User: The target is an anti-sigma-factor antagonist from Methanomicrobiaceae, with this sequence: MNIMEINRKKSEPAEIIMVKGRIDAQNSSILDENLKEAIKSGSGKIIINMNEVDYISSSGLRVMLSALKTVRLSGGDIKLSGLKPFVMDVFVVSGFNSIFDIHGSENEALSDFIK

The starting binder is an antibody Fv: VH: QVQLVQSGAEVKKPGSSVKVSCKASGYTFTSSYISWVRQAPGQGLEYLGIIAPGIGITNYNEKFKGRVTITADKSTSTAYMELSSLRSEDTAVYYCARHVLSKYYPTIVMDVWGQGTMVTVSS VL: DVVMTQSPLSLPVTLGQPASISCRSSQSLLYSKRPSFLYWFQQRPGQSPRRLIYKVSNRDSGVPDRFSGSGSGTDFTLKISRVEAEDVGVYYCMQSLPLPYTFGQGTKLEIK

Here is the predicted structure of the unmutated complex.
Amino acid sequence: MNIMEINRKKSEPAEIIMVKGRIDAQNSSILDENLKEAIKSGSGKIIINMNEVDYISSSGLRVMLSALKTVRLSGGDIKLSGLKPFVMDVFVVSGFNSIFDIHGSENEALSDFIK
Amino acid sequence: QVQLVQSGAEVKKPGSSVKVSCKASGYTFTSSYISWVRQAPGQGLEYLGIIAPGIGITNYNEKFKGRVTITADKSTSTAYMELSSLRSEDTAVYYCARHVLSKYYPTIVMDVWGQGTMVTVSS
Amino acid sequence: DVVMTQSPLSLPVTLGQPASISCRSSQSLLYSKRPSFLYWFQQRPGQSPRRLIYKVSNRDSGVPDRFSGSGSGTDFTLKISRVEAEDVGVYYCMQSLPLPYTFGQGTKLEIK
Repeated sequence: MNIMEINRKKSEPAEIIMVKGRIDAQNSSILDENLKEAIKSGSGKIIINMNEVDYISSSGLRVMLSALKTVRLSGGDIKLSGLKPFVMDVFVVSGFNSIFDIHGSENEALSDFIK
Repeated sequence: QVQLVQSGAEVKKPGSSVKVSCKASGYTFTSSYISWVRQAPGQGLEYLGIIAPGIGITNYNEKFKGRVTITADKSTSTAYMELSSLRSEDTAVYYCARHVLSKYYPTIVMDVWGQGTMVTVSS
Repeated sequence: DVVMTQSPLSLPVTLGQPASISCRSSQSLLYSKRPSFLYWFQQRPGQSPRRLIYKVSNRDSGVPDRFSGSGSGTDFTLKISRVEAEDVGVYYCMQSLPLPYTFGQGTKLEIK
């Protein structure tokens, strides 16, 4: 059974949300809750590590966009790392790669927050 | 050296379909994106949609959804645009254009265009 | 859909004189922390469009420095400081965010 998994860790100055599996209409609310919790805890710098994300639906994209808008209103940002080719193609054809700061790795995204 | 070469002009009757090809060369076809734009005689440019050839996913301008189909053949590095239920208002030059990702993942929009394909719809 | 409105639609210009083309969007193209995705294309007679300016003000490689773009929000401008014979053609602005991509109606530049 392939279920979406989410883990969170702190890596100053960011909070890292590691997502594994498929982000679809049935589980996008779990991603939404995790992003809201990270924002509520005062995290203005969030990295979503997508190295192990195989699929994302329109509802998953909407959840991520909503979180990005919220964080940016407070002067923060959400950066993405490790998009697999399939997921990157979904972002490009939907225009989302122009909205998000995307990095090849978690470390690159973290370094960008530090500077 | 990067080129997009399109199929030749077509004359079609109302109610039929047309399929225009766009052959890419000089780069890795599956590492880029192809969009389609049309231009009616003496008129401006109108976006139809985009395809990611590597996996075949598309996004269409809602105005044409249901009539336009964009596909790609990886083995021949060729994208296709098919427009069905043709009307005289569909008479236009149809262009393909390439988009690529930059080093920092924003899209480099429409950096290379095909030569255009005239499609004439008349009785 | 975002409507892009150009003016003028016809622009006769004397060689060596400046030209200015306006492009207005029906909604703000300001996006937090990102430049507006506003582009200018040139279509010479009988040719495919060619991108001149990307992201409001950045010239593409090989585009003469007499071309400049500016603007923000809803109002954008393409300027040609000294028009040359090779500049004859139709100029289009385009926005690429939000989808779908939309173009202005075009401005036909002619030498009078």

Where does it sit?

Advisor: It covers a largely helical stretch of the target, from Pro85 to Ile99, and the loop that follows. The heavy chain (HC) mainly faces Asp89 and its hydrophobic neighbours, while the light chain (LC) lies around Ser98 and Asp101. All structures and binding effects here are computed predictions rather than experimental measurements.

Binder residues carry an HC or LC label, and unlabelled residues are the target's. Numbering runs sequentially along each chain instead of following an antibody scheme. Each design is compared with its parent, the best design so far.

User: Do HC Tyr105Val and HC Pro106Leu together make the binder less effective?

Advisor: No, it is predicted to be more effective, and this design becomes the parent. In CDR-H3, HC Tyr105 rests against His103, whereas the valine meets Met88 and forms a backbone hydrogen bond with Asn97. HC residue 106 only grazes Asn97 before and after. Removing proline may let the loop settle differently, but neither mutation can be credited alone.

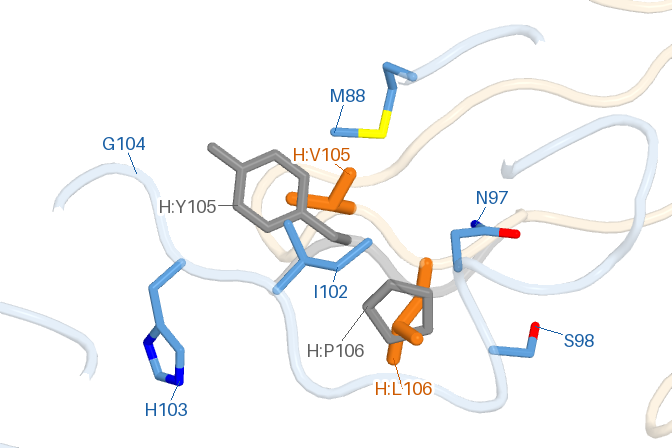
HC Tyr105Val and HC Pro106Leu near Met88, Asn97 and His103, with old side chains gray, new ones orange and target residues blue. Dashes in these pictures mark polar contacts in a single prediction; a bond that most other predictions lack is treated as absent in the text.

User: Does the design with HC Ala52Gly and HC Ile57Ala bind more tightly than the parent?

Advisor: No, predicted binding is weaker, so the parent stays. In CDR-H2, HC Ala52 sits against Asp89, which glycine hardly reaches. Shortening HC Ile57 keeps Asp89 and Val90 but loses Val93. Both mutations remove carbon from the interface, so poorer packing is plausible, though their shares are unknown.

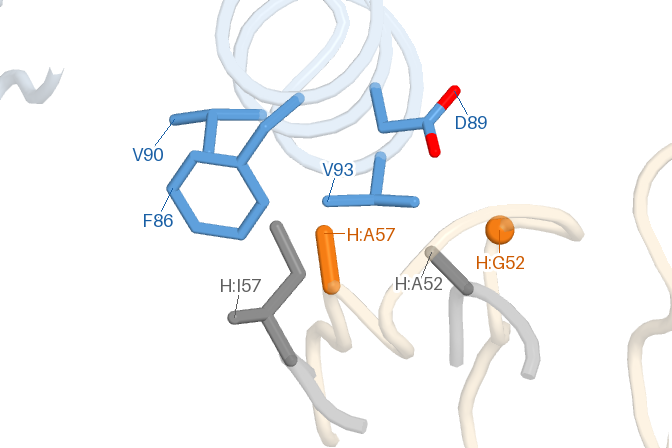
HC Ala52Gly and HC Ile57Ala beside Asp89, Val90 and Val93.

User: Would LC Leu97Pro tighten or loosen the grip?

Advisor: Neither, by the prediction, and it is not kept. Both side chains lie against Ser98 and Ile99, so proline appears to supply enough nonpolar surface at this CDR-L3 position. Contacts come and go elsewhere without a net benefit.

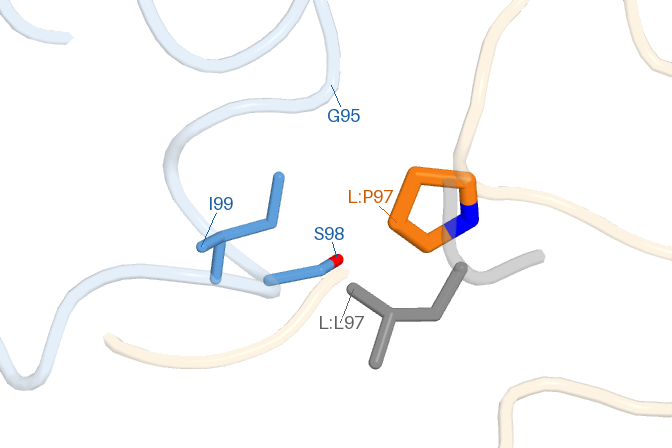
LC Leu97Pro beside Ser98 and Ile99.

User: Does the HC Ala52Val design bind more tightly or more loosely than the parent?

Advisor: Far more loosely, according to the prediction, so it is dropped. Alanine fits against Asp89, but the valine design cannot be placed reliably on the target. Valine branches close to the backbone and may need more room than is available.

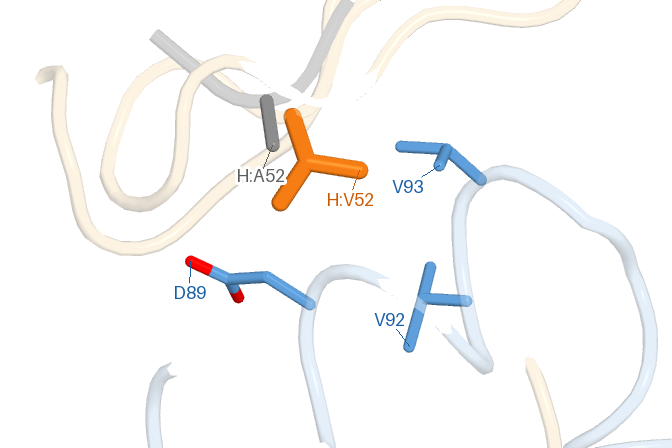
HC Ala52Val laid onto the parent's pose, near Asp89, Val92 and Val93.

User: In what direction, if any, would HC Ile50Trp move binding?

Advisor: Sharply downward in the prediction, so isoleucine stays. This CDR-H2 residue makes a hydrophobic contact with Val93, and with tryptophan no dependable complex emerges. The large, rigid ring probably crowds the helix.

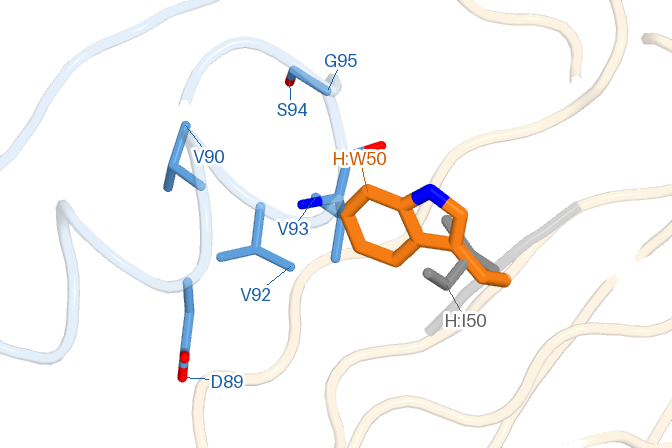
HC Ile50Trp laid onto the parent's pose, near Val92, Val93 and Ser94.

User: Could HC Ala52Ile weaken the interaction?

Advisor: Yes, it is expected to weaken it greatly, and it is discarded. As with valine, the binding arrangement is too uncertain to say what replaces alanine's contact with Asp89. Together, the results suggest a space too tight for branched side chains.

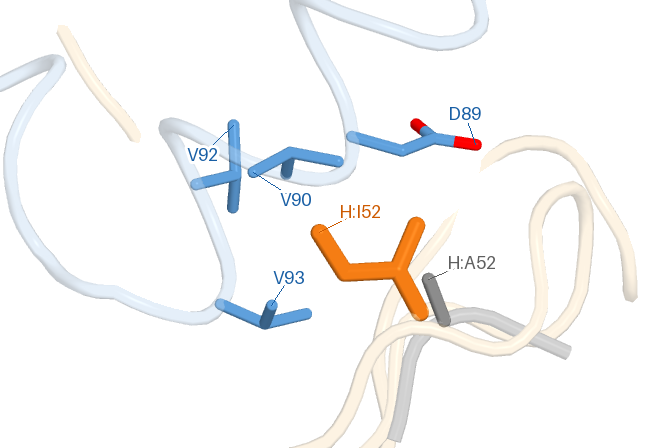
HC Ala52Ile laid onto the parent's pose, near Asp89, Val90 and Val93.

User: Does LC Tyr31Leu make the binder less effective?

Advisor: No, it is predicted to be about equally effective, and the parent stands. The CDR-L1 tyrosine touches Arg72 and Ile99 and hydrogen-bonds to the arginine. Leucine keeps only the Ile99 contact, which suggests that the Arg72 interaction adds little.

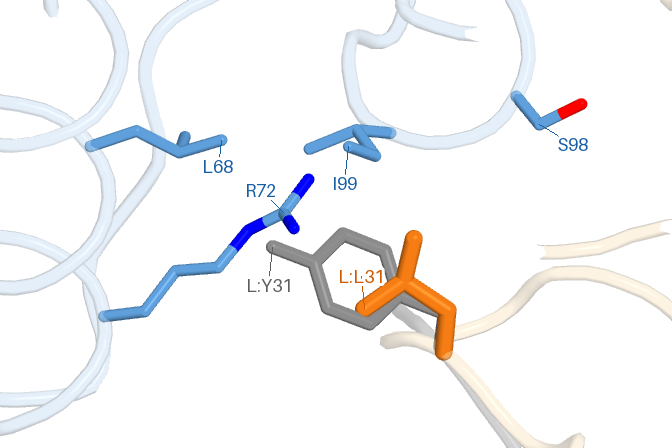
LC Tyr31Leu beside Arg72 and Ile99.

User: Does the LC Phe37Leu design bind more tightly than the parent?

Advisor: No, computed binding is essentially unchanged, so phenylalanine stays. Either residue at this CDR-L1 position leans on Ser98, a contact that apparently needs no aromatic ring.

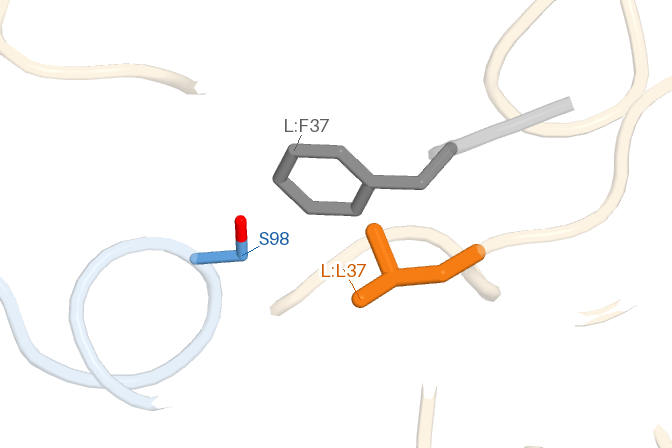
LC Phe37Leu beside Ser98.

User: Would HC Tyr33Trp tighten or loosen the grip?

Advisor: It is predicted to loosen it severely and is not kept. This CDR-H1 tyrosine hydrogen-bonds to Asp89 and lies across Asp89, Val92 and Val93. The tryptophan design has no trustworthy placement, perhaps because its wider ring cannot fit against the helix.

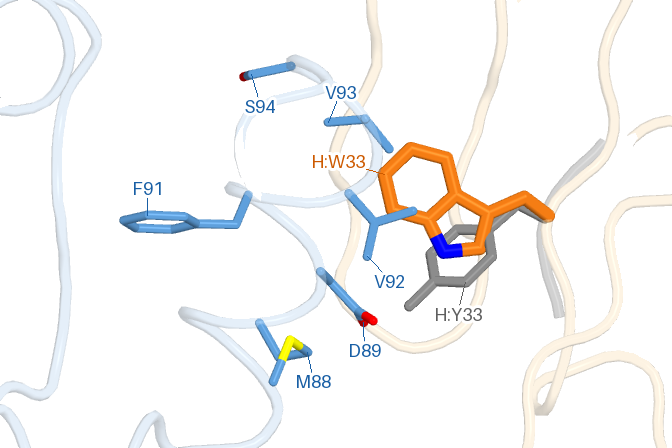
HC Tyr33Trp laid onto the parent's pose, near Asp89, Val92 and Val93.

User: Does HC Leu106Tyr give tighter or looser binding?

Advisor: Neither; it is modelled to bind about as well, and leucine remains. Both residues only brush Asn97, so the added ring and hydroxyl seem to find nothing useful to engage.

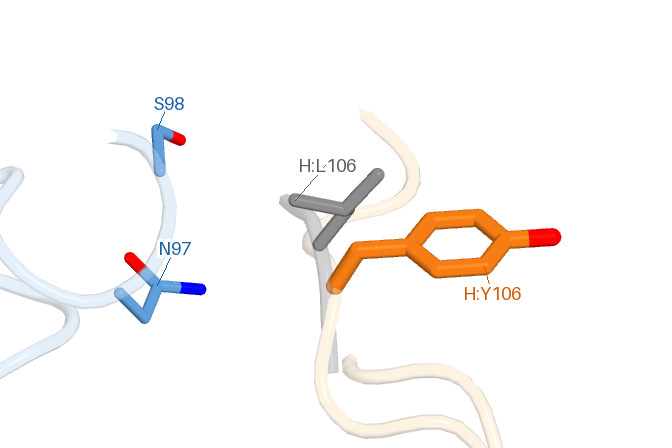
HC Leu106Tyr near Asn97 and Ser98.

User: Which way, if at all, would LC Arg34Tyr move binding?

Advisor: Predicted binding falls steeply, so arginine stays. From CDR-L1, it forms a salt bridge with Asp101 and hydrogen-bonds to the backbone of Asn97 and Phe100. The tyrosine design yields no reliable structure of the complex. A neutral ring probably cannot replace arginine's positive charge and spread of hydrogen-bond donors.

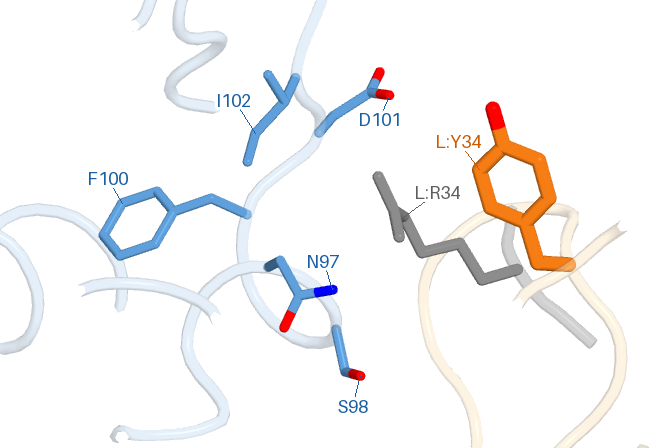
LC Arg34Tyr laid onto the parent's pose, near Asn97, Phe100 and Asp101.

User: Could HC Gly54Arg weaken the interaction?

Advisor: Unlikely; it is predicted to strengthen it, and this design becomes the parent. The CDR-H2 glycine has no consistent contact with the target. Arginine reaches Pro85 and Asp89, hydrogen-bonding to the proline's backbone and forming a salt bridge with the aspartate. Its length and charge seem well suited to this acidic spot.

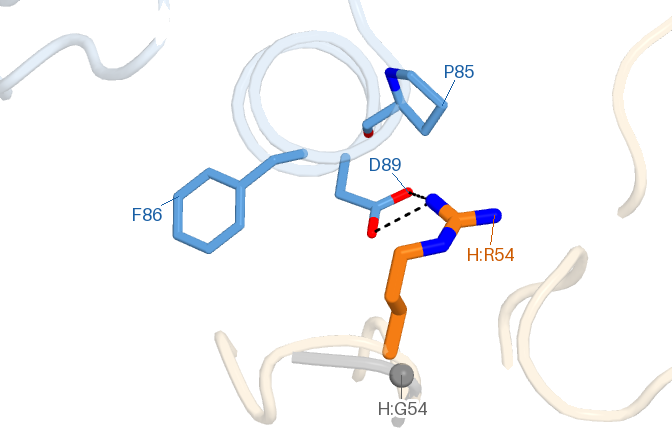
HC Gly54Arg beside Pro85, Phe86 and Asp89.

User: Does HC Val105Tyr make the binder less effective?

Advisor: No, it is computed to be more effective, and it is carried forward. Tyrosine keeps valine's contacts with Met88 and Ile102 and the backbone hydrogen bond to Asn97, while extending to His103 and Gly104. That wider coverage may explain the gain, even though HC Leu101 loses touch with Val92.

This restores the starting residue, which suggests that HC Pro106Leu drives the earlier paired gain. However, that mutation is never tested alone, and HC Arg54 is now present too.

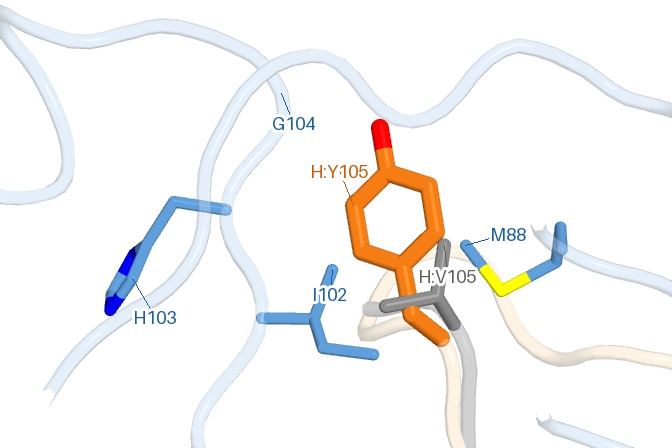
HC Val105Tyr beside Met88, Ile102, His103 and Gly104.

User: Does the HC Ile57Tyr design bind more tightly than the parent?

Advisor: No, predicted binding is much the same, so isoleucine stays. Both residues cover Val90 and Val93, so this position appears to have room for a ring without profiting from it. Nearby, HC Tyr33 gains contact with Val93, while HC Asn59 loses its hydrogen bond to that residue's backbone.

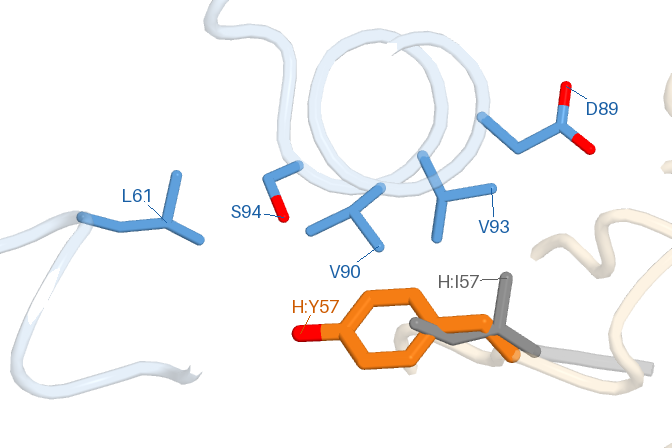
HC Ile57Tyr beside Val90 and Val93.

User: Would HC Ile55Ser with LC Asn58Asp tighten or loosen the grip?

Advisor: Neither is expected, and the pair is not adopted. In CDR-H2, serine retains isoleucine's contacts with Phe86 and Asp89 and adds a hydrogen bond to Asp89, perhaps offsetting its smaller hydrophobic surface. LC residue 58, in CDR-L2, makes no lasting target contact in either form. The two effects cannot be separated here.

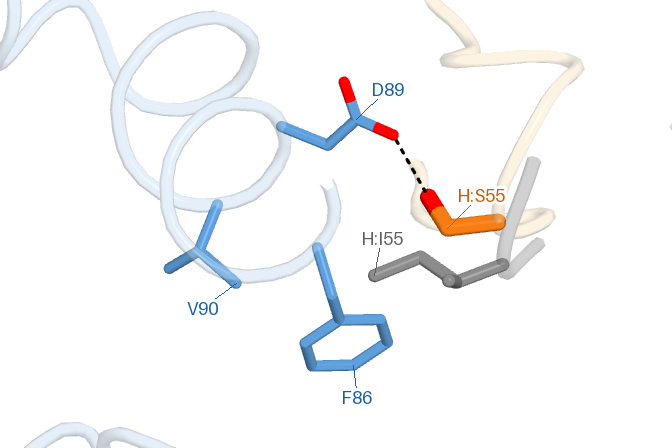
HC Ile55Ser beside Phe86, Asp89 and Val90.

User: Does the HC Tyr33Phe design bind more tightly or more loosely than the parent?

Advisor: Neither; it is predicted to bind about as well, and the parent is retained. Phenylalanine gives up the hydrogen bond to Asp89 but still rests on Asp89 and Val92, and also touches Val93. Given the tryptophan result, ring size seems to matter more than the hydroxyl.

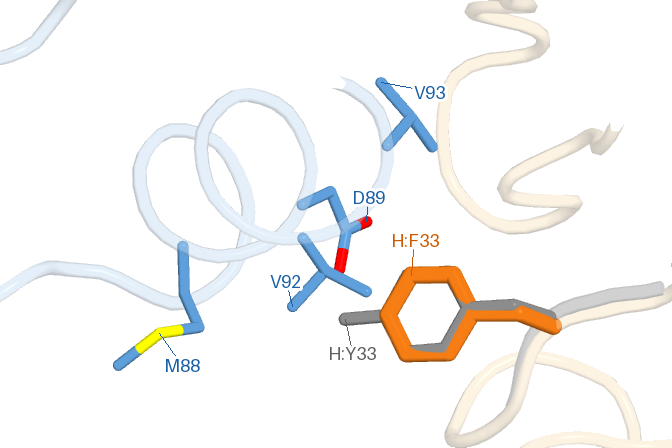
HC Tyr33Phe beside Asp89, Val92 and Val93.

User: Which design is best overall?

Advisor: The best carries HC Gly54Arg and HC Pro106Leu, with HC Tyr105 restored, and is predicted to bind far better than the start. Its sequence is: VH: QVQLVQSGAEVKKPGSSVKVSCKASGYTFTSSYISWVRQAPGQGLEYLGIIAPRIGITNYNEKFKGRVTITADKSTSTAYMELSSLRSEDTAVYYCARHVLSKYYLTIVMDVWGQGTMVTVSS VL: DVVMTQSPLSLPVTLGQPASISCRSSQSLLYSKRPSFLYWFQQRPGQSPRRLIYKVSNRDSGVPDRFSGSGSGTDFTLKISRVEAEDVGVYYCMQSLPLPYTFGQGTKLEIK

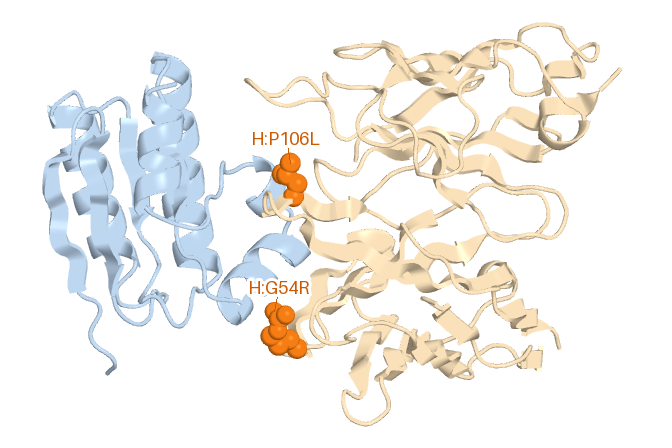
The whole final complex, with the target pale blue, the binder pale orange and side chains that differ from the start as orange spheres.

User: What does this target want from a binder?

Advisor: The predictions favor an arginine at each acidic spot, HC Arg54 for Asp89 and LC Arg34 for Asp101, each also bonding to the target's backbone. Against the helix bearing Asp89, Val92 and Val93, they favor tyrosine or phenylalanine at HC 33, isoleucine at HC 50, alanine at HC 52 and probably a sizeable hydrophobic side chain at HC 57. In CDR-H3, they favor HC Tyr105 spanning Met88 and the loop around His103, followed by leucine or tyrosine, apparently in preference to proline. LC 31, LC 37 and LC 97 tolerate the nonpolar replacements tried.

The changes to avoid are tryptophan at HC 33 or HC 50, branched residues at HC 52, trimming HC 52 and HC 57 together, and exchanging LC Arg34 for a neutral ring.